Minibinder variants against a cyanobacterial pentapeptide repeat protein

The target is a pentapeptide repeat-containing protein from Cyanophyceae.

Target sequence: MTAEELLQRYANGERDFTGVDLSDEDFSLAQLSEINLRNAILNQTVFDCANLSGADLSSSYLFQSSFDSTDLSNANLSGSNLAESSFRNALLSNTNFSYTNLSSATFSNASVVSAIFDSALFCDTKMPDGTWRNDGCDFIEEWRRGEFRVS

Starting binder sequence: DIYERSPFIHMLKLIFEAKEKGLSKEEKKKLKILMDVMSDIIEELGLNKEFSELFDKLVQSKDPEEILEKFVEENPEKLEELEKKYEEKVQ

Modelled complex:
């Protein structure tokens, strides 16, 4: 599915895009609040400056995705592979990152008010204050081997 | 007036304007450029912690304008440095 096709269907009132493959698509500046992208394949997809408030992105493949300056308030990303993703300047209020792979992800200058990171994997992860978290580096292979196919 | 001309303050105002009422396509492109350039400068100057704390306050506030005005009053040298670095990058 292409970004253009998804945007047309979303404008027509569709919200359920569970399991779609949108790898390498560009949704910069898109208005996609409350979209359901559960189990979607979104590797290397760009959401820069998009509105994804209240979106369901849980259990998605988001390797090398970009959410720079994205509104992800109240969004659910739980269980997703976010390795090498970017959230620079993102609005992440009440965003759920539980059980995510955040290895090599950056949160530089993001707002993480009330964000949930329960059981998130941190390795070479840059936090909003510019510090690094590396407390999960020993578990990267375990995460990959037992929990998902390929990113 | 530093409040009126500061690219850092302008960026913050655009972020909250986008959240409340949306931006034109052109304004969104301008915001992306401002955020990318300012993020690099904030990192170079070691100001990530200060910015993330300010951003969190703005997100939680019912009156973000008051917080920005106070920040300008308390941090004139920091804002001047940010402006100078911005001009160097956009030359």
């Amino acid at each position: 599915m292409t970004a253009e096709e998804l945007l047309q269907r979303y404008a027509n009132g569709e919200r359920d895009f569970t399991g779609v493959d949108l790898s390498d698509e560009d949704f910069s500046l898109a208005q996609l609040s409350e979209i359901n992208l559960r189990n979607a394949i979104l590797n290397q997809t760009v959401f820069d400056c998009a509105n994804l408030s209240g979106a369901d992105l849980s259990s998605s493949y988001l390797f090398q995705s970009s959410f720079d300056s994205t509104d992800l308030s109240n969004a659910n990303l739980s269980g997703s592979n976010l390795a090498e993703s970017s959230f620079r300047n993102a609005l992440l209020s009440n965003t759920n990152f539980s059980y995510t792979n955040l290895s090599s992800a950056t949160f530089s200058n993001a707002s993480v008010v009330s964000a949930i990171f329960d059981s998130a994997l941190f390795c070479d992860t840059k936090m909003p204050d510019g510090t690094w978290r590396n407390d999960g580096c020993d578990f990267i292979e375990e995460w990959r081997r037992g929990e998902f196919r390929v990113s | 007036d530093i409040y009126e001309r500061s690219p850092f303050i302008h960026m913050l105002k655009l972020i909250f304007e986008a959240k409340e009422k949306g931006l034109s396509k052109e304004e969104k492109k301008k915001l992306k450029i401002l955020m990318d350039v300012m993020s690099d400068i904030i990192e170079e100057l070691g100001l990530n912690k200060e910015f993330s704390e300010l951003f969190d306050k703005l997100v939680q506030s019912k009156d973000p304008e008051e917080i920005l005005e106070k920040f300008v009053e308390e941090n004139p040298e920091k804002l001047e440095e940010l402006e100078k670095k911005y001009e160097e990058k956009v030359q």

Every structure and binding outcome described here is computed, not measured.

1. Q: What does Glu43→His do in the starting binder's second helix? A: Predicted affinity falls sharply. Glu43 forms a salt bridge with target Lys126, whereas the histidine variant cannot be placed reliably. Losing the negative charge is a likely cause. The starting design remains the current lead.

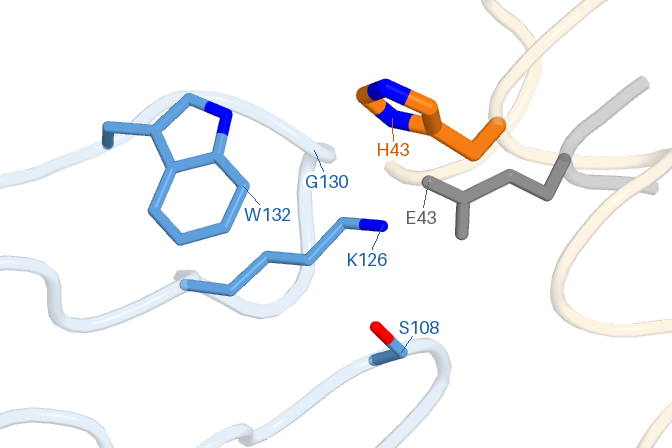
Glu43→His near target Ser108, Lys126, Gly130 and Trp132, with the old side chain gray, the new one orange and target residues blue. These views use one predicted model apiece and draw its polar contacts as dashes; a bond that most other predictions lack is treated as absent in the text.

2. Q: How does the binder fare with Met35→Thr/Asn48→Ser/Phe55→Leu? A: The set is predicted to be beneficial and becomes the current lead. In helix 2, Thr35 gives up methionine's contact with target Asn89 but touches Cys49 and Asp68 and hydrogen-bonds to Ser69. In helix 3, Ser48 keeps the hydrogen bond to target Asn109, while Leu55 adds target Leu91 to its contacts with Ala110 and Ser111. Smaller side chains may fit more closely, though no single replacement can be credited.

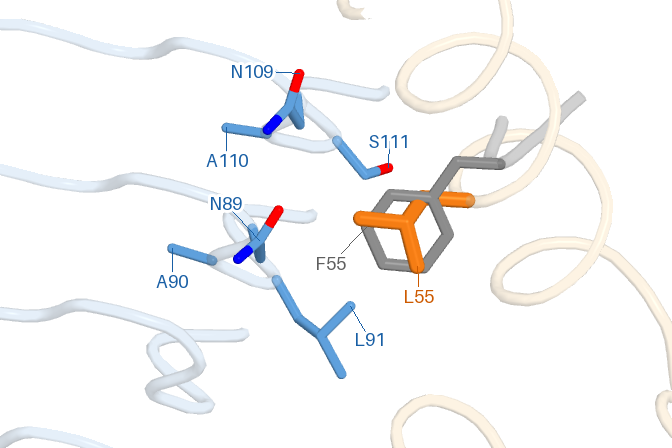
Phe55→Leu beside target Leu91, Ala110 and Ser111.

3. Q: What follows from Ile15→Trp/Glu43→Ala/Leu55→Arg? A: Predicted affinity decreases greatly, and no dependable complex emerges. In the current lead, Ile15 and Leu55 both rest against target Leu91, and Glu43 pairs with target Arg88. Bulk or charge beside Leu91 could be responsible, as could the missing salt bridge.

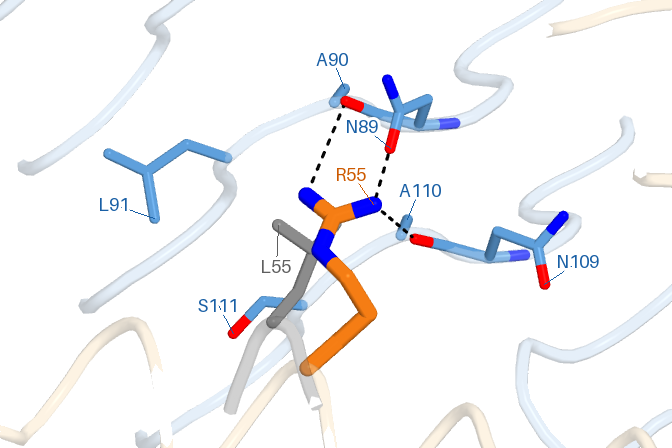
Leu55→Arg near target Leu91, Ala110 and Ser111.

4. Q: What is the effect of Phe8→Leu/Thr35→Lys/Ser48→Asn? A: It is predicted to be harmful. Lys35 forms salt bridges with target Asp48 and Asp68 but lacks threonine's hydrogen bond to Ser69. Binder Lys32 and Glu43 lose their own salt bridges, so the new pairs may merely displace old ones. Asn48 still bonds to target Asn109, and neither residue at binder position 8 makes lasting contact.

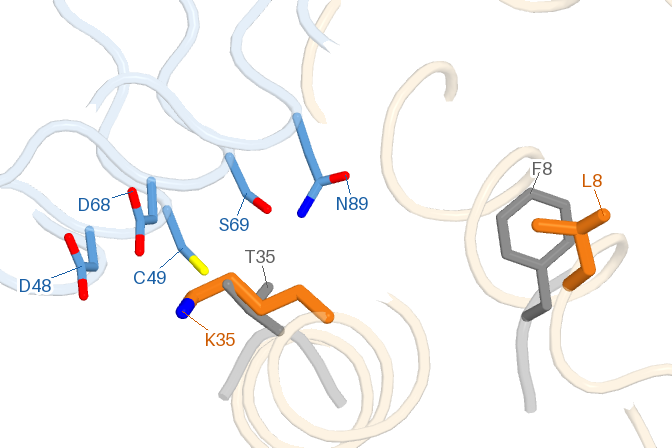
Thr35→Lys and Phe8→Leu, with target Asp48, Cys49, Asp68 and Ser69.

5. Q: What happens with Leu31→Tyr in binder helix 2? A: Predicted affinity rises, making this variant the current lead. Leu31 touches target Cys49, yet Tyr31 has no consistent partner, and binder Lys19 loses its hydrogen bond to target Ser73. The contacts do not explain the gain.

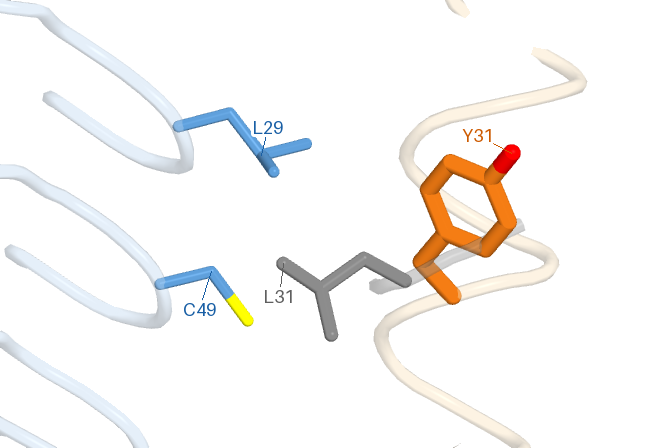
Leu31→Tyr near target Leu29 and Cys49.

6. Q: How does Thr35→Met/Ser48→Asn/Leu55→Phe compare with the current lead? A: Restoring these starting residues is predicted to be strongly deleterious. The binder shifts: Met35 meets target Asn89 instead of Cys49, Asn48 lacks serine's hydrogen bond to target Asn109, and Phe55 leaves target Ser111 for Asn109. Binder Glu43 also separates from target Arg88. This supports the smaller trio as a group.

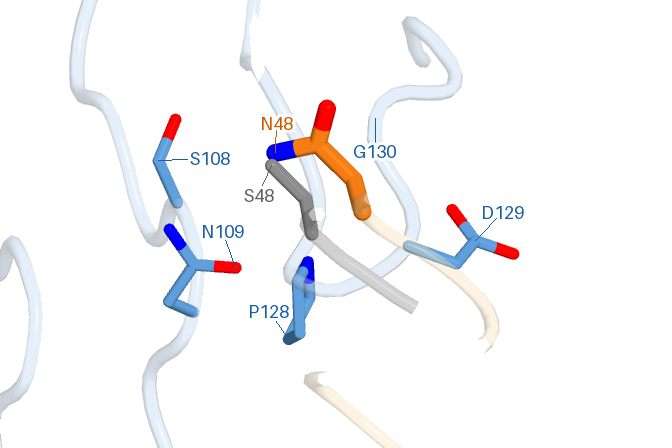
Ser48→Asn beside target Asn109, Asp129 and Gly130.

7. Q: What does Ile15→Met do in binder helix 1? A: It is predicted to be neutral, and Ile15 stays. Both side chains lie against target Leu91, suggesting that either nonpolar shape serves. Nearby, binder Leu55 gains contact with that leucine as Phe16 loses it.

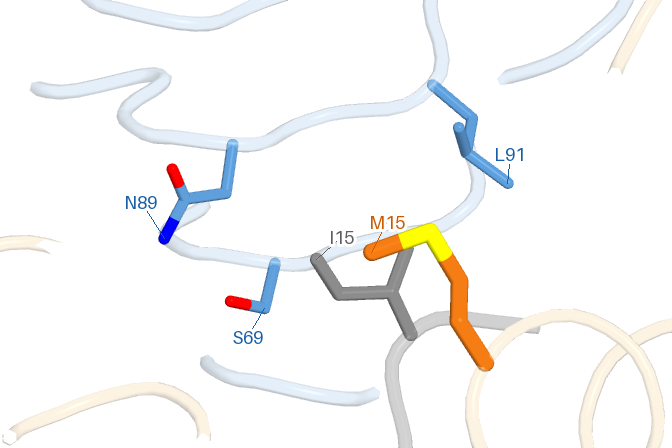
Ile15→Met with target Ser69, Asn89 and Leu91.

8. Q: What comes of Ser24→Thr/Ser48→Val/Ile67→Val? A: Predicted affinity falls steeply, leaving the binding position uncertain. Binder Ser24, in a loop, and Ile67, in helix 4, make no regular target contact. Ser48 hydrogen-bonds to target Asn109 and touches Asp129, so nonpolar valine there is a plausible culprit, though effects on the binder's fold cannot be excluded.

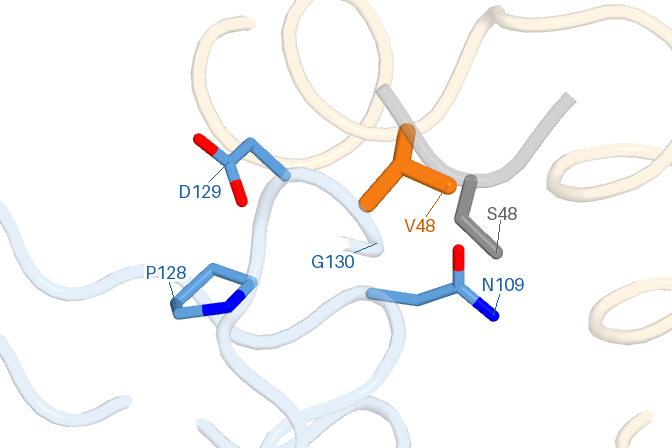
Ser48→Val near target Asn109, Pro128 and Asp129.

9. Q: How does the binder respond to Leu23→Val/Lys28→Gln/Asp40→Glu? A: The combination is predicted to be very harmful and yields no trustworthy arrangement. In the current lead, Leu23 and Lys28 touch target Leu29, while Asp40 forms a salt bridge with target Arg88. Shorter side chains might miss the leucine, and glutamate might misplace the charge.

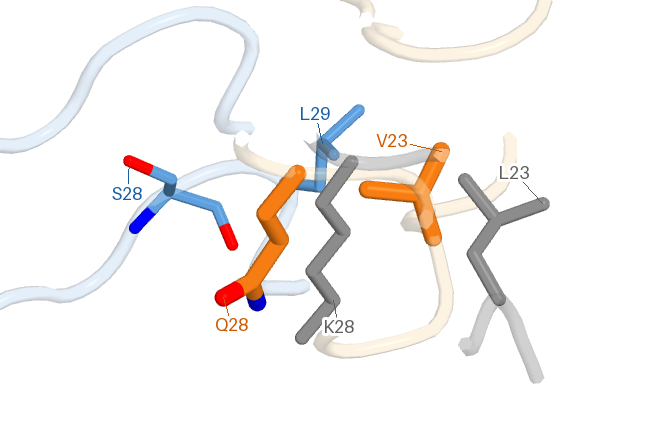
Lys28→Gln and Leu23→Val, overlaid on the current lead's pose, with target Ser28 and Leu29.

10. Q: What about Lys28→Asp/Lys49→Phe/Ser52→Val? A: A large decrease in affinity is predicted, with no reliable docking. The replaced lysines touch target Leu29 and Asp129, respectively, and Ser52 hydrogen-bonds to the backbone of target Ala110. Valine's side chain cannot make that bond, and removing two positive charges may also hurt against this acidic target.

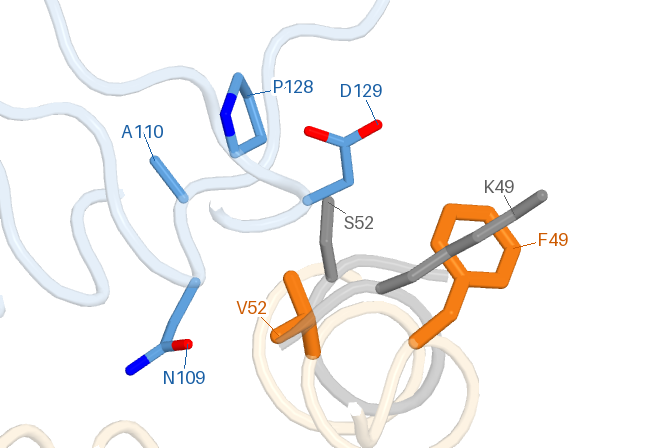
Ser52→Val and Lys49→Phe, overlaid on the current lead's pose, with target Asn109, Ala110, Pro128 and Asp129.

11. Q: What results from Glu43→Arg/Phe51→Met/Asp56→Arg? A: Predicted affinity falls a long way, and the complex is poorly defined. Arg43 would face target Arg88 and Lys126, probably turning glutamate's attraction into repulsion. Also at stake are binder Phe51's contacts with target Asn89 and Asn109, and binder Asp56's hydrogen bond to target Ser111.

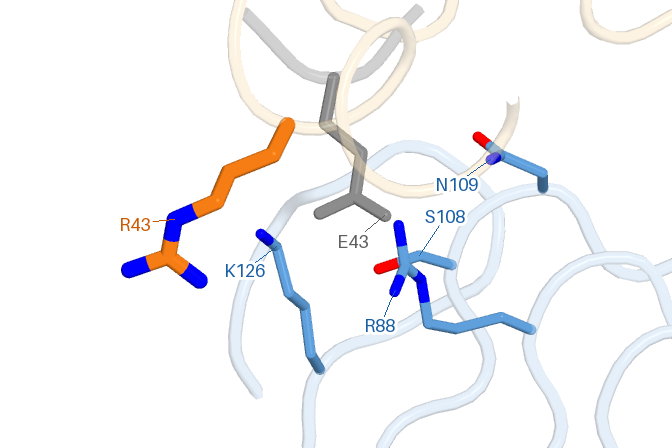
Glu43→Arg, overlaid on the current lead's pose, near target Arg88, Ser108 and Lys126.

12. Q: How does Met11→Ile/Glu20→Lys/Glu43→Arg perform? A: It is predicted to be highly deleterious, without a credible bound position. In helix 1, Met11 only grazes target Asn89 and Glu20 has no lasting partner. Suspicion therefore falls on the charge reversal at binder position 43, although it is not tested alone.

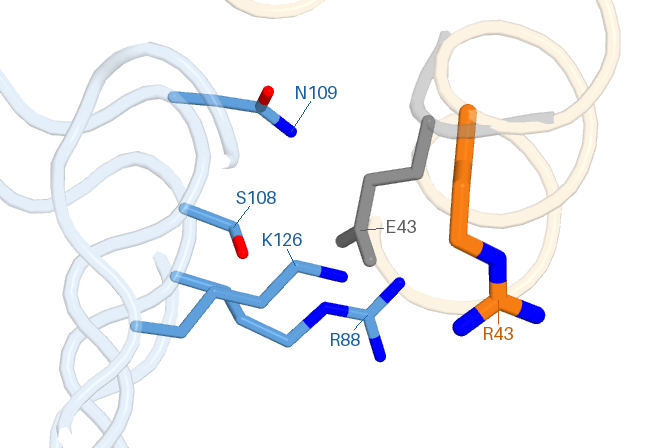
Glu43→Arg, superimposed on the current lead's pose, with target Arg88, Asn109 and Lys126.

13. Q: What does Glu17→Lys do in binder helix 1? A: Predicted affinity decreases markedly. Neither side chain holds a target contact, and small changes elsewhere do not account for the drop. Altered charge interactions within the binder are one possibility.

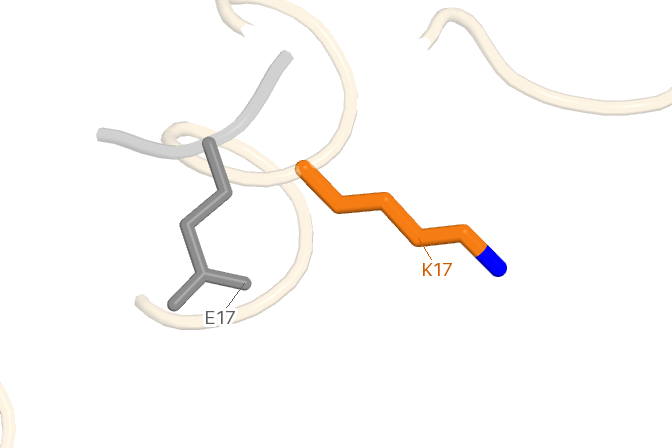
Glu17→Lys, with no target residue close enough to be drawn.

14. Q: What is the outcome of Phe8→Gln/Ile15→Met/Lys85→Ala? A: Predicted affinity increases, and the variant becomes the current lead. Met15 keeps isoleucine's contact with target Leu91 and adds Asn89. Binder Tyr31 now touches target Cys49 and hydrogen-bonds to the Ser69 backbone, while binder Lys19 regains target Ser73. Positions 8 and 85 make no regular target contact, but Met15 alone is predicted to be neutral, so they may contribute indirectly.

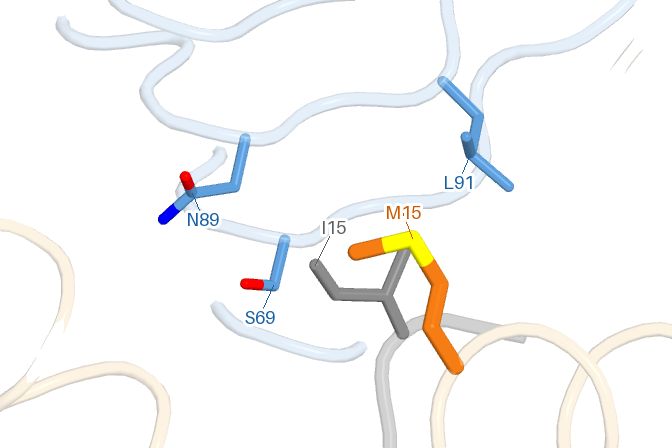
Ile15→Met beside target Ser69, Asn89 and Leu91.

15. Q: What does Tyr31→Leu/Ser48→Gln/Leu55→Phe change? A: It is predicted to be harmless but no better, so the current lead stands. Leu31 and Gln48 lack their predecessors' hydrogen bonds to target Ser69 and Asn109. Gln48 adds contact with target Gly130, and Phe55 adds target Ala90 to leucine's partners. Extra packing may offset the lost bonds.

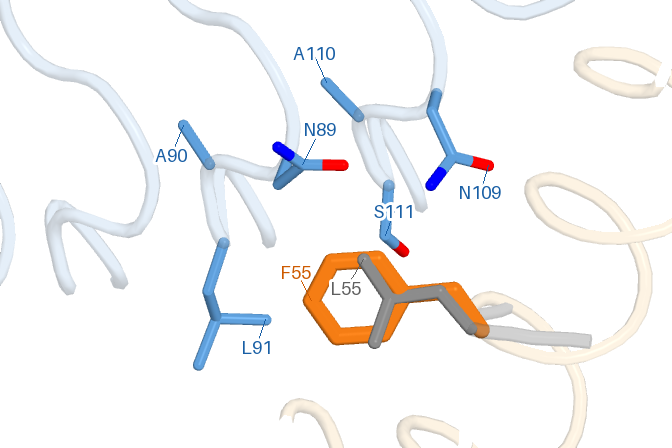
Leu55→Phe with target Ala90, Leu91, Ala110 and Ser111.

The best design overall is variant 14, which carries Phe8→Gln/Ile15→Met/Leu31→Tyr/Met35→Thr/Asn48→Ser/Phe55→Leu/Lys85→Ala. It is predicted to bind far better than the start, with a confidently modelled interface.

Final binder sequence: DIYERSPQIHMLKLMFEAKEKGLSKEEKKKYKILTDVMSDIIEELGLSKEFSELLDKLVQSKDPEEILEKFVEENPEKLEELEKAYEEKVQ

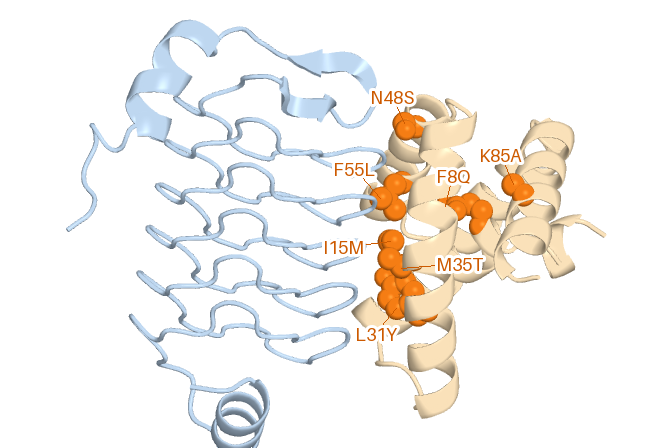
The whole final complex, with the target pale blue, the binder pale orange and side chains that differ from the start as orange spheres.

The predictions favor an acidic residue at binder position 43, facing target Arg88 and Lys126, with binder Asp40 also pairing with Arg88. They favor nonpolar side chains around target Leu91: methionine or isoleucine at binder position 15, and leucine at 55, where phenylalanine is tolerated in one combination.

Small hydroxyl-bearing residues appear to suit the target's polar loops. Binder Thr35 bonds to target Ser69, Ser39 to Asn89, Ser48 to Asn109 and Ser52 to the Ala110 backbone. Tyrosine is favored at binder position 31, near target Cys49 and Ser69. Binder Lys19 and Lys32 pair with target Asp71 and Asp48, Lys28 covers target Leu29, and Asp56 bonds to target Ser111, though none of these four is tested alone.

The clearest replacements to avoid, on these predictions, are histidine at binder position 43 and lysine at 17. Evidence from combinations also counts against alanine or arginine at 43, valine at 48 or 52, tryptophan at 15, arginine at 55 and lysine at 35.